Binder swaps at the surface of a Sel1 repeat protein

This site posed a problem of mixed chemistry: a binder had to cover aromatic and aliphatic side chains on the target's helices while accommodating the charged groups and exposed backbone around them. The target was a Sel1 repeat family protein from Pseudomonadota, possibly a single domain of it, and the binder was a helical miniprotein of 71 residues. Each effect reported here came from a calculation on a predicted structure, with nothing measured.

Target sequence: MKRVLPALAGLLLAGGAAAAADEGDLSYRSHIDSPRRFKCLYGYAADKTGDHAAAIRIFEDCIARWNDVYSMIWLAQILETGIGTPRDPVRAARLMERGAQVENDAHASLARYHWGVVLAQGRGVPADLPRARYWLRRAAAEGVADAAEFLQTIDTNEANP

Starting binder: MSDSAFRSSRARRIVEALLDILESRHGLEFLSENPELVDEAEEMLERLSGYPSVPASDVERIRRFIRRARR

Swaps always refer to the binder. Each mutant was built on the incumbent, the best design up to that point, and compared with it.

A17L/I21Y left predicted affinity about where it was. On the binder's first helix, Leu17 kept alanine's contacts with target Tyr44 and Ala45 and also reached Lys48. Binder Tyr21 gained a hydrogen bond to target His107 but gave up isoleucine's packing against Tyr44, as did the neighboring binder Asp20. Gains and losses may have cancelled, and the starting design stayed.

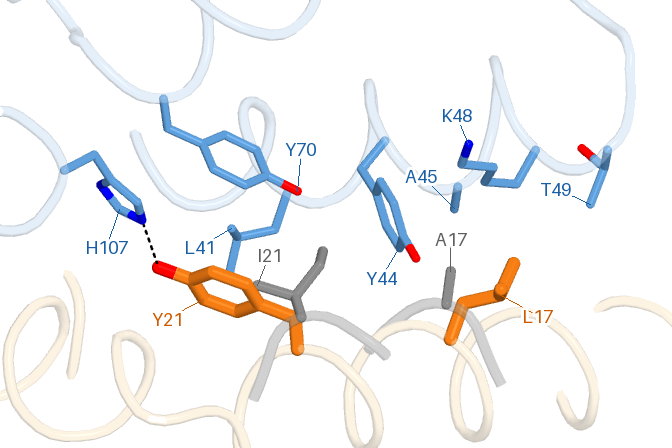
I21Y and A17L near target Tyr44, Lys48, Tyr70 and His107, with old side chains gray, new ones orange and target residues blue. The close-ups each come from a single predicted structure, whose polar contacts are dashed; the description keeps to bonds found in a majority of the models.

S2A/E40R was strongly disfavored by the calculation, which could not place the binder reliably. Binder Ser2 had made no lasting contact, whereas Glu40, on the third helix, had formed a salt bridge with target Arg36 and hydrogen bonds to the backbone of Arg37 and Phe38. Putting a positive charge there was the likelier cause.

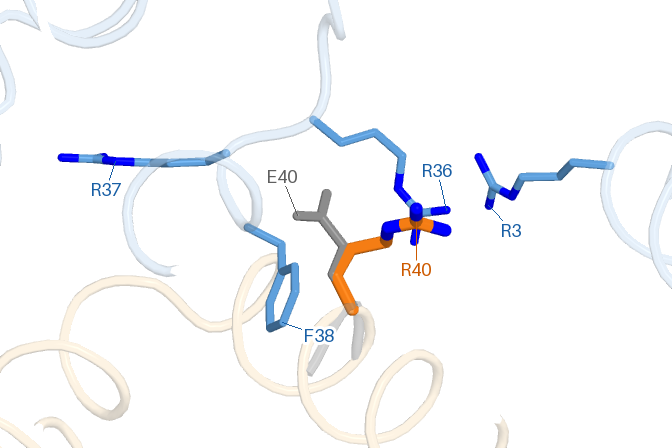
E40R overlaid on the earlier pose, near target Arg36, Arg37 and Phe38.

R10Y/E40D was predicted to weaken binding, and its pose was also uncertain. Binder Arg10 had hydrogen-bonded to the backbone of target Leu26 and lain against Leu26 and Tyr28. Aspartate preserved the charge at binder position 40 but may have been too short to reach glutamate's partners. Either swap could have been responsible.

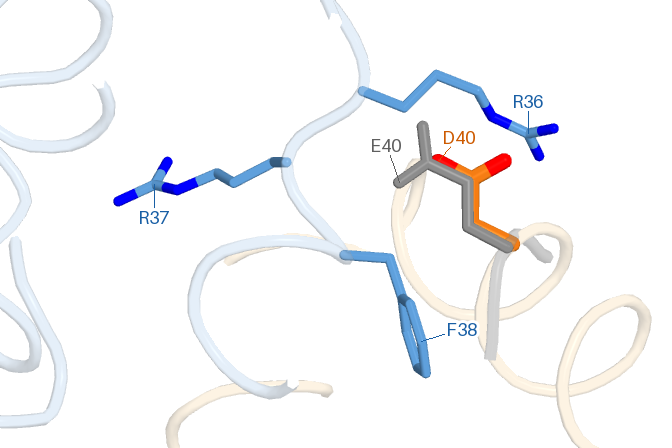
E40D overlaid on the earlier pose, beside target Arg36, Arg37 and Phe38.

With A17Q/D20N, predicted affinity fell. Binder Ala17 had sat against target Tyr44 and Ala45, and binder Asp20 had hydrogen-bonded to Tyr44. A polar glutamine may have suited that patch poorly, or asparagine may have been a poorer acceptor, but no dependable pose emerged to check either idea.

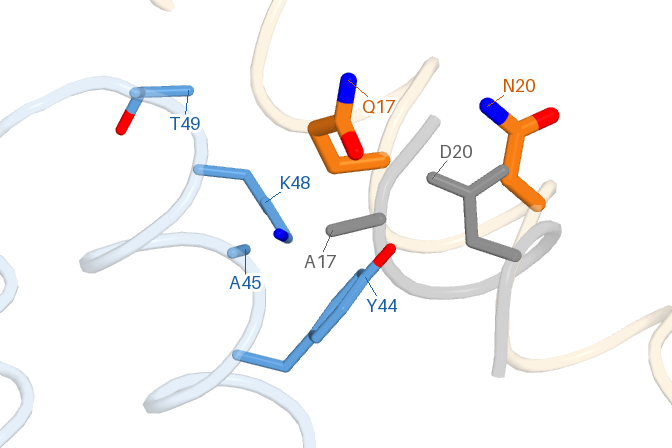
A17Q and D20N near target Tyr44, Ala45, Lys48 and Thr49.

L37W/E40I was predicted to weaken binding greatly. Binder Leu37 had rested on target Phe38, where tryptophan might have been too bulky, and isoleucine could make none of binder Glu40's polar bonds. The mutant found no settled placement.

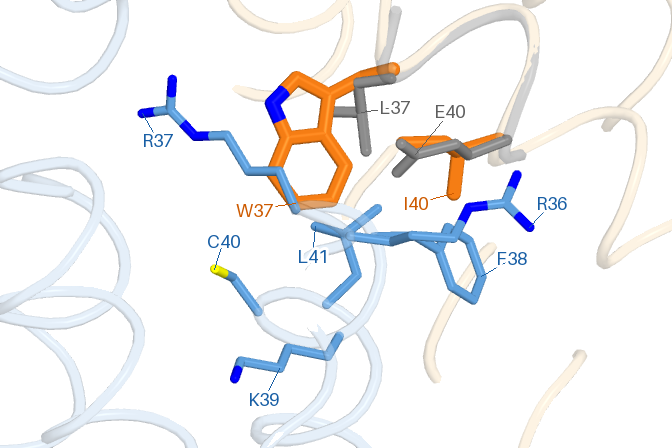
L37W and E40I overlaid on the earlier pose, near target Arg36, Phe38 and Leu41.

The calculation also strongly disfavored S4Q/E40K, leaving its pose unresolved. Binder Ser4 had no regular partner on the target, so suspicion fell on the lysine, which replaced an attraction to target Arg36 with a probable repulsion.

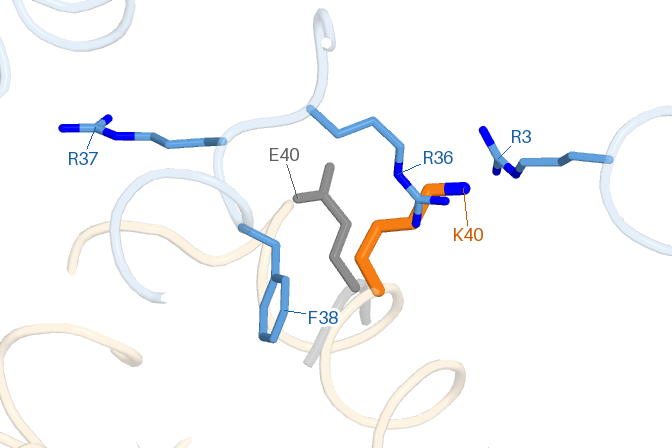
E40K overlaid on the earlier pose, near target Arg36, Arg37 and Phe38.

R10V/R25H lowered predicted affinity. It removed both binder Arg10, with its bond to the target's Leu26 backbone, and binder Arg25, which had paired with target Asp146 from the second helix. Shorter, largely uncharged replacements probably could not keep those links, though the modelled pose was too doubtful to show it.

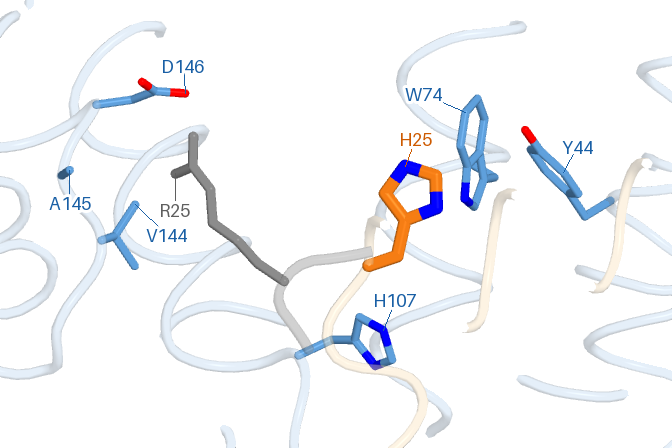
R25H overlaid on the earlier pose, near target Trp74, His107 and Asp146.

S2G/S4T made no real difference to predicted binding. Neither position, at the binder's N terminus, engaged the target consistently before or after, and a new salt bridge from binder Asp20 to target Lys48 brought no net gain. This tolerance supported blaming position 40 in the earlier mutants that also changed these serines. The starting design remained the incumbent.

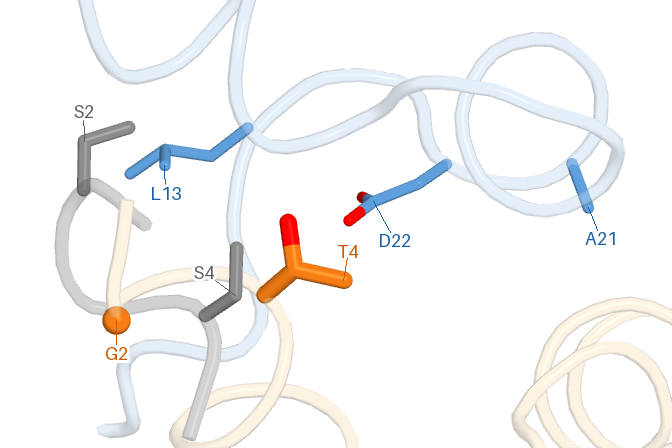
S4T and S2G with target Leu13, Ala21 and Asp22.

I21D/A41L was predicted to strengthen binding and became the incumbent. Binder Asp21 lost isoleucine's contact with target Leu41 but stayed against Tyr44 and Tyr70 and hydrogen-bonded to the latter, a natural pairing of carboxylate and phenol. On the third helix, binder Leu41 offered target Phe38 a larger nonpolar surface than alanine had. The binder also moved, bringing its His26 against target Trp74 and its Leu18 off Phe38, so neither swap could take sole credit.

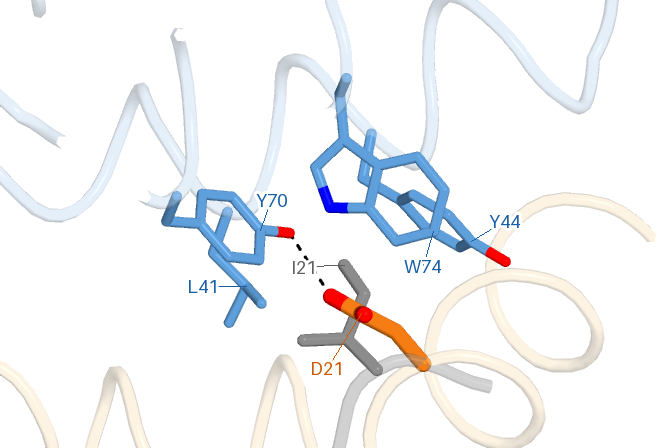
I21D among target Leu41, Tyr44, Tyr70 and Trp74.

Predicted affinity fell steeply with A11S/N34F. Binder Ala11 had only grazed target Leu26, and binder Asn34, in the loop before the third helix, had only brushed target Arg37. Such light contacts did not explain the loss, and the mutant had no trustworthy pose.

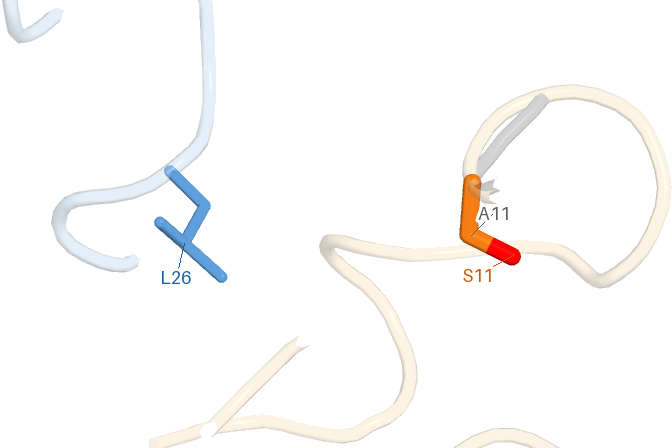
A11S beside target Leu26.

A17V/E33Q was strongly favored by the calculation and took over as the incumbent. Binder Val17 regained the contact with target Tyr44 that alanine had lost in the previous incumbent, while keeping Ala45 and Lys48. On the second helix, binder Glu33 had held its negative charge close to target Asp105; glutamine removed that charge and retained the hydrogen bond to the Ala106 backbone. The pose shifted, and binder His26 bonded to that backbone too. Closer packing and relieved repulsion plausibly both helped.

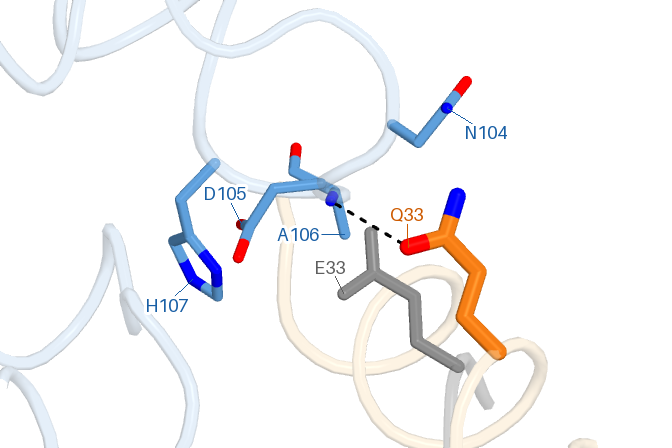
E33Q beside target Asn104, Asp105, Ala106 and His107.

R25N/L37V was neutral in the calculation and was not kept. Binder Arg25 by then only skimmed target Val144 and Asp146; asparagine lay against Trp74 instead, with a backbone hydrogen bond to His107. Binder Val37 stayed on target Arg37 and traded Leu41 for Phe38. Binder Arg47 gained a salt bridge to target Asp25, perhaps offsetting binder His26's lost bond to target Ala106.

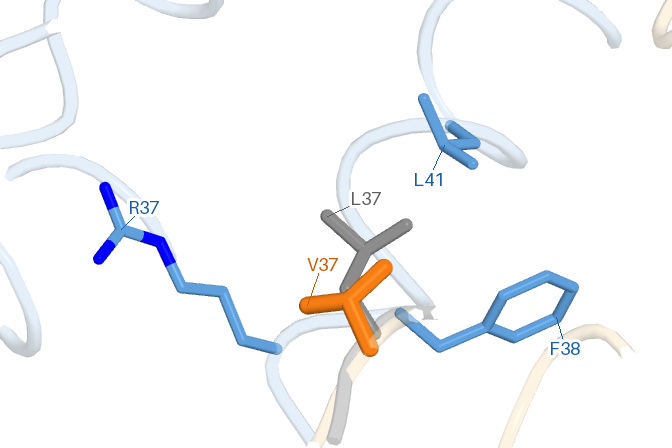
L37V near target Arg37, Phe38 and Leu41.

A11R/N34Y was predicted to weaken binding severely. Locally little looked amiss: binder Arg11 leaned on target Leu26, and binder Tyr34 hydrogen-bonded to target Arg37 as asparagine had. But the pose changed, and binder His26 and Glu29 lost their holds on target Ala106. An aromatic ring at binder position 34 may have been hard to accommodate, although both such mutants also enlarged position 11.

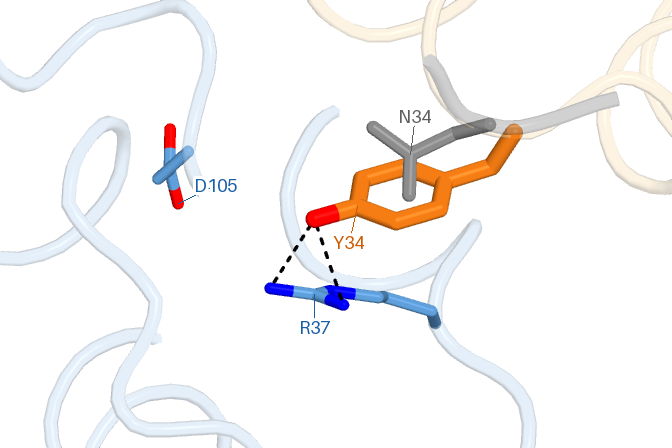
N34Y near target Arg37 and Asp105.

With S24N/H26G, predicted affinity dropped sharply. Binder position 24 stayed clear of the target. Binder His26, however, had bonded to the target's Ala106 backbone and nestled against His107 and Leu110, whereas glycine managed only a backbone bond to His107. The binder shifted and lost packing on target Tyr28 and Leu41, suggesting that the histidine had helped to seat it.

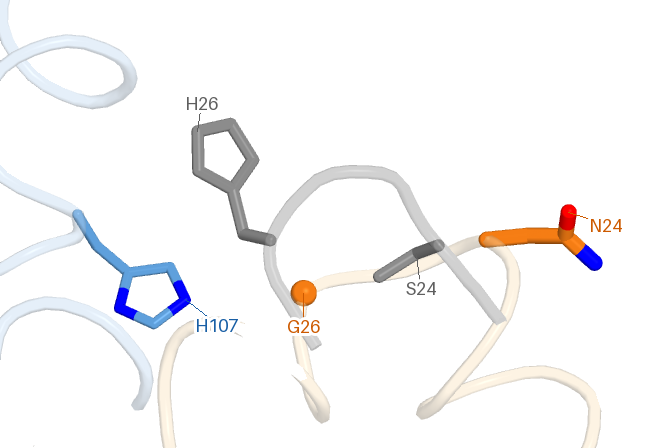
H26G and S24N near target His107, with the old binder overlaid on the new pose.

The calculation favored F30Y/L37V, making it the incumbent. On the second helix, binder Tyr30 kept phenylalanine's contacts with target Leu41, Tyr70, Ala106 and His107, and its hydroxyl added a hydrogen bond to Asp68. Binder Val37 again exchanged target Leu41 for Phe38. Since L37V had appeared in a neutral mutant, tyrosine was the likelier contributor, though it was never tested alone.

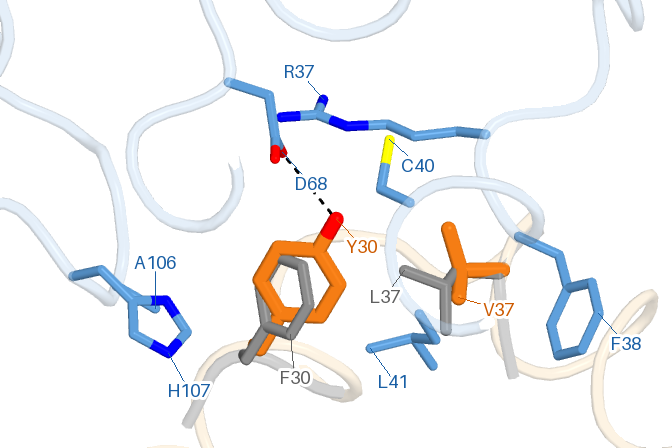
F30Y and L37V near target Arg37, Phe38, Leu41, Asp68 and His107.

V37I/E40I was heavily disfavored by the calculation. Binder Ile37 touched the same residues as valine. Binder Ile40 still lay against target Arg36 and Phe38 but lost the salt bridge and backbone hydrogen bonds, and binder Glu43 lost its own bridge to Arg36. Nonpolar contact apparently could not replace the carboxylate.

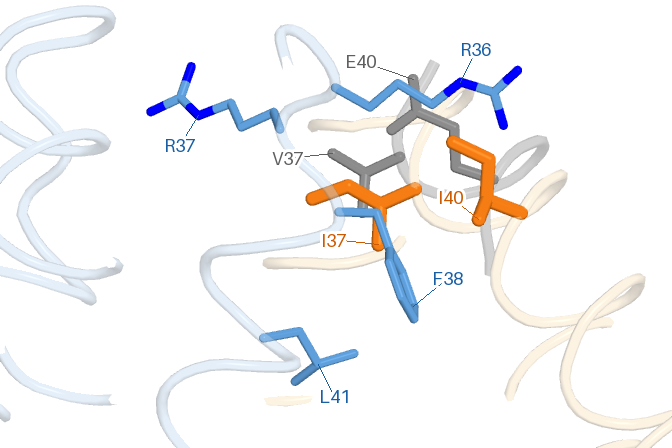
E40I and V37I beside target Arg36, Arg37, Phe38 and Leu41.

S9E/G27V raised predicted affinity and was kept. Binder position 9 remained out of steady contact, and Val27, replacing a glycine in the second helix, came only lightly against target Leu41, Tyr70 and His107. Binder Tyr30 gained a hydrogen bond to target Arg37, while binder Glu40 lost its bond to that residue's backbone. Valine may have stiffened the helix, but the contacts gave no clear explanation.

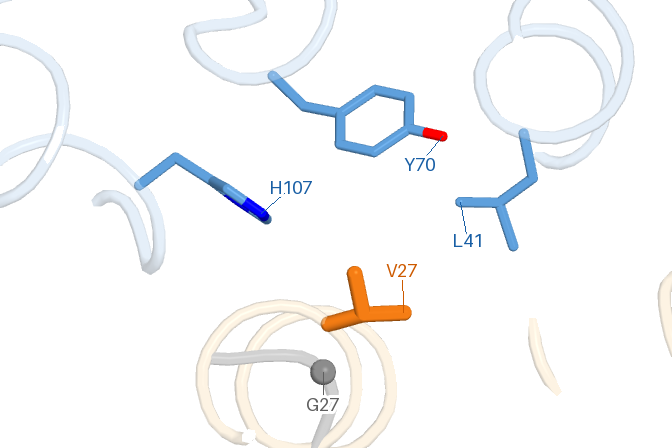
G27V near target Leu41, Tyr70 and His107.

That mutant was the best overall, carrying S9E/A17V/I21D/G27V/F30Y/E33Q/L37V/A41L. Its interface was confidently modelled, and it was predicted to bind far more strongly than the starting design.

Final binder: MSDSAFRSERARRIVEVLLDDLESRHVLEYLSQNPEVVDELEEMLERLSGYPSVPASDVERIRRFIRRARR

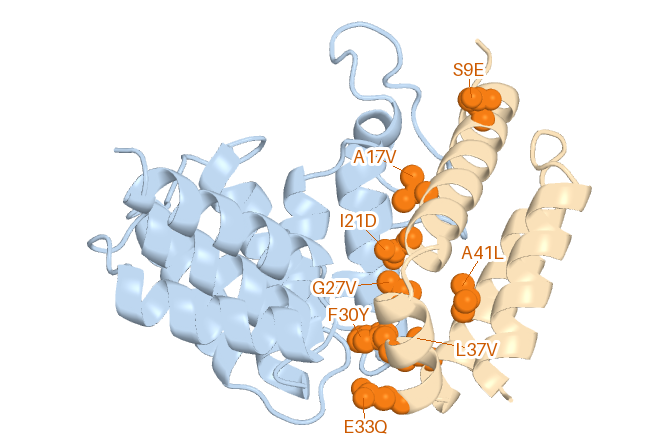
The final complex, with the target pale blue, the binder pale orange and side chains changed from the start as orange spheres.

The predictions favored a binder that combined nonpolar packing with well-placed polar groups, although paired swaps left individual contributions inferred. The clearest preference was for glutamate at binder position 40, facing target Arg36 and the Phe38 backbone: every mutant with a basic, nonpolar or shorter residue there fared worse. Binder Val37, Leu41 and Met44 covered the ring of target Phe38, while binder Ile14 lay on target Tyr28 and Tyr42. Binder position 17 suited a compact nonpolar residue against target Tyr44 and Ala45, and position 21 an aspartate bonded to target Tyr70.

On the binder's second helix, the calculation favored His26 against target His107 and Leu110, Tyr30 bonded to target Asp68 and Arg37, and a neutral Gln33 at the target's Ala106 backbone. The changes to avoid, on these predictions, were losing binder Glu40 or His26, placing an acid beside target Asp105 and, less certainly, replacing binder Arg10 or putting an aromatic ring at binder position 34.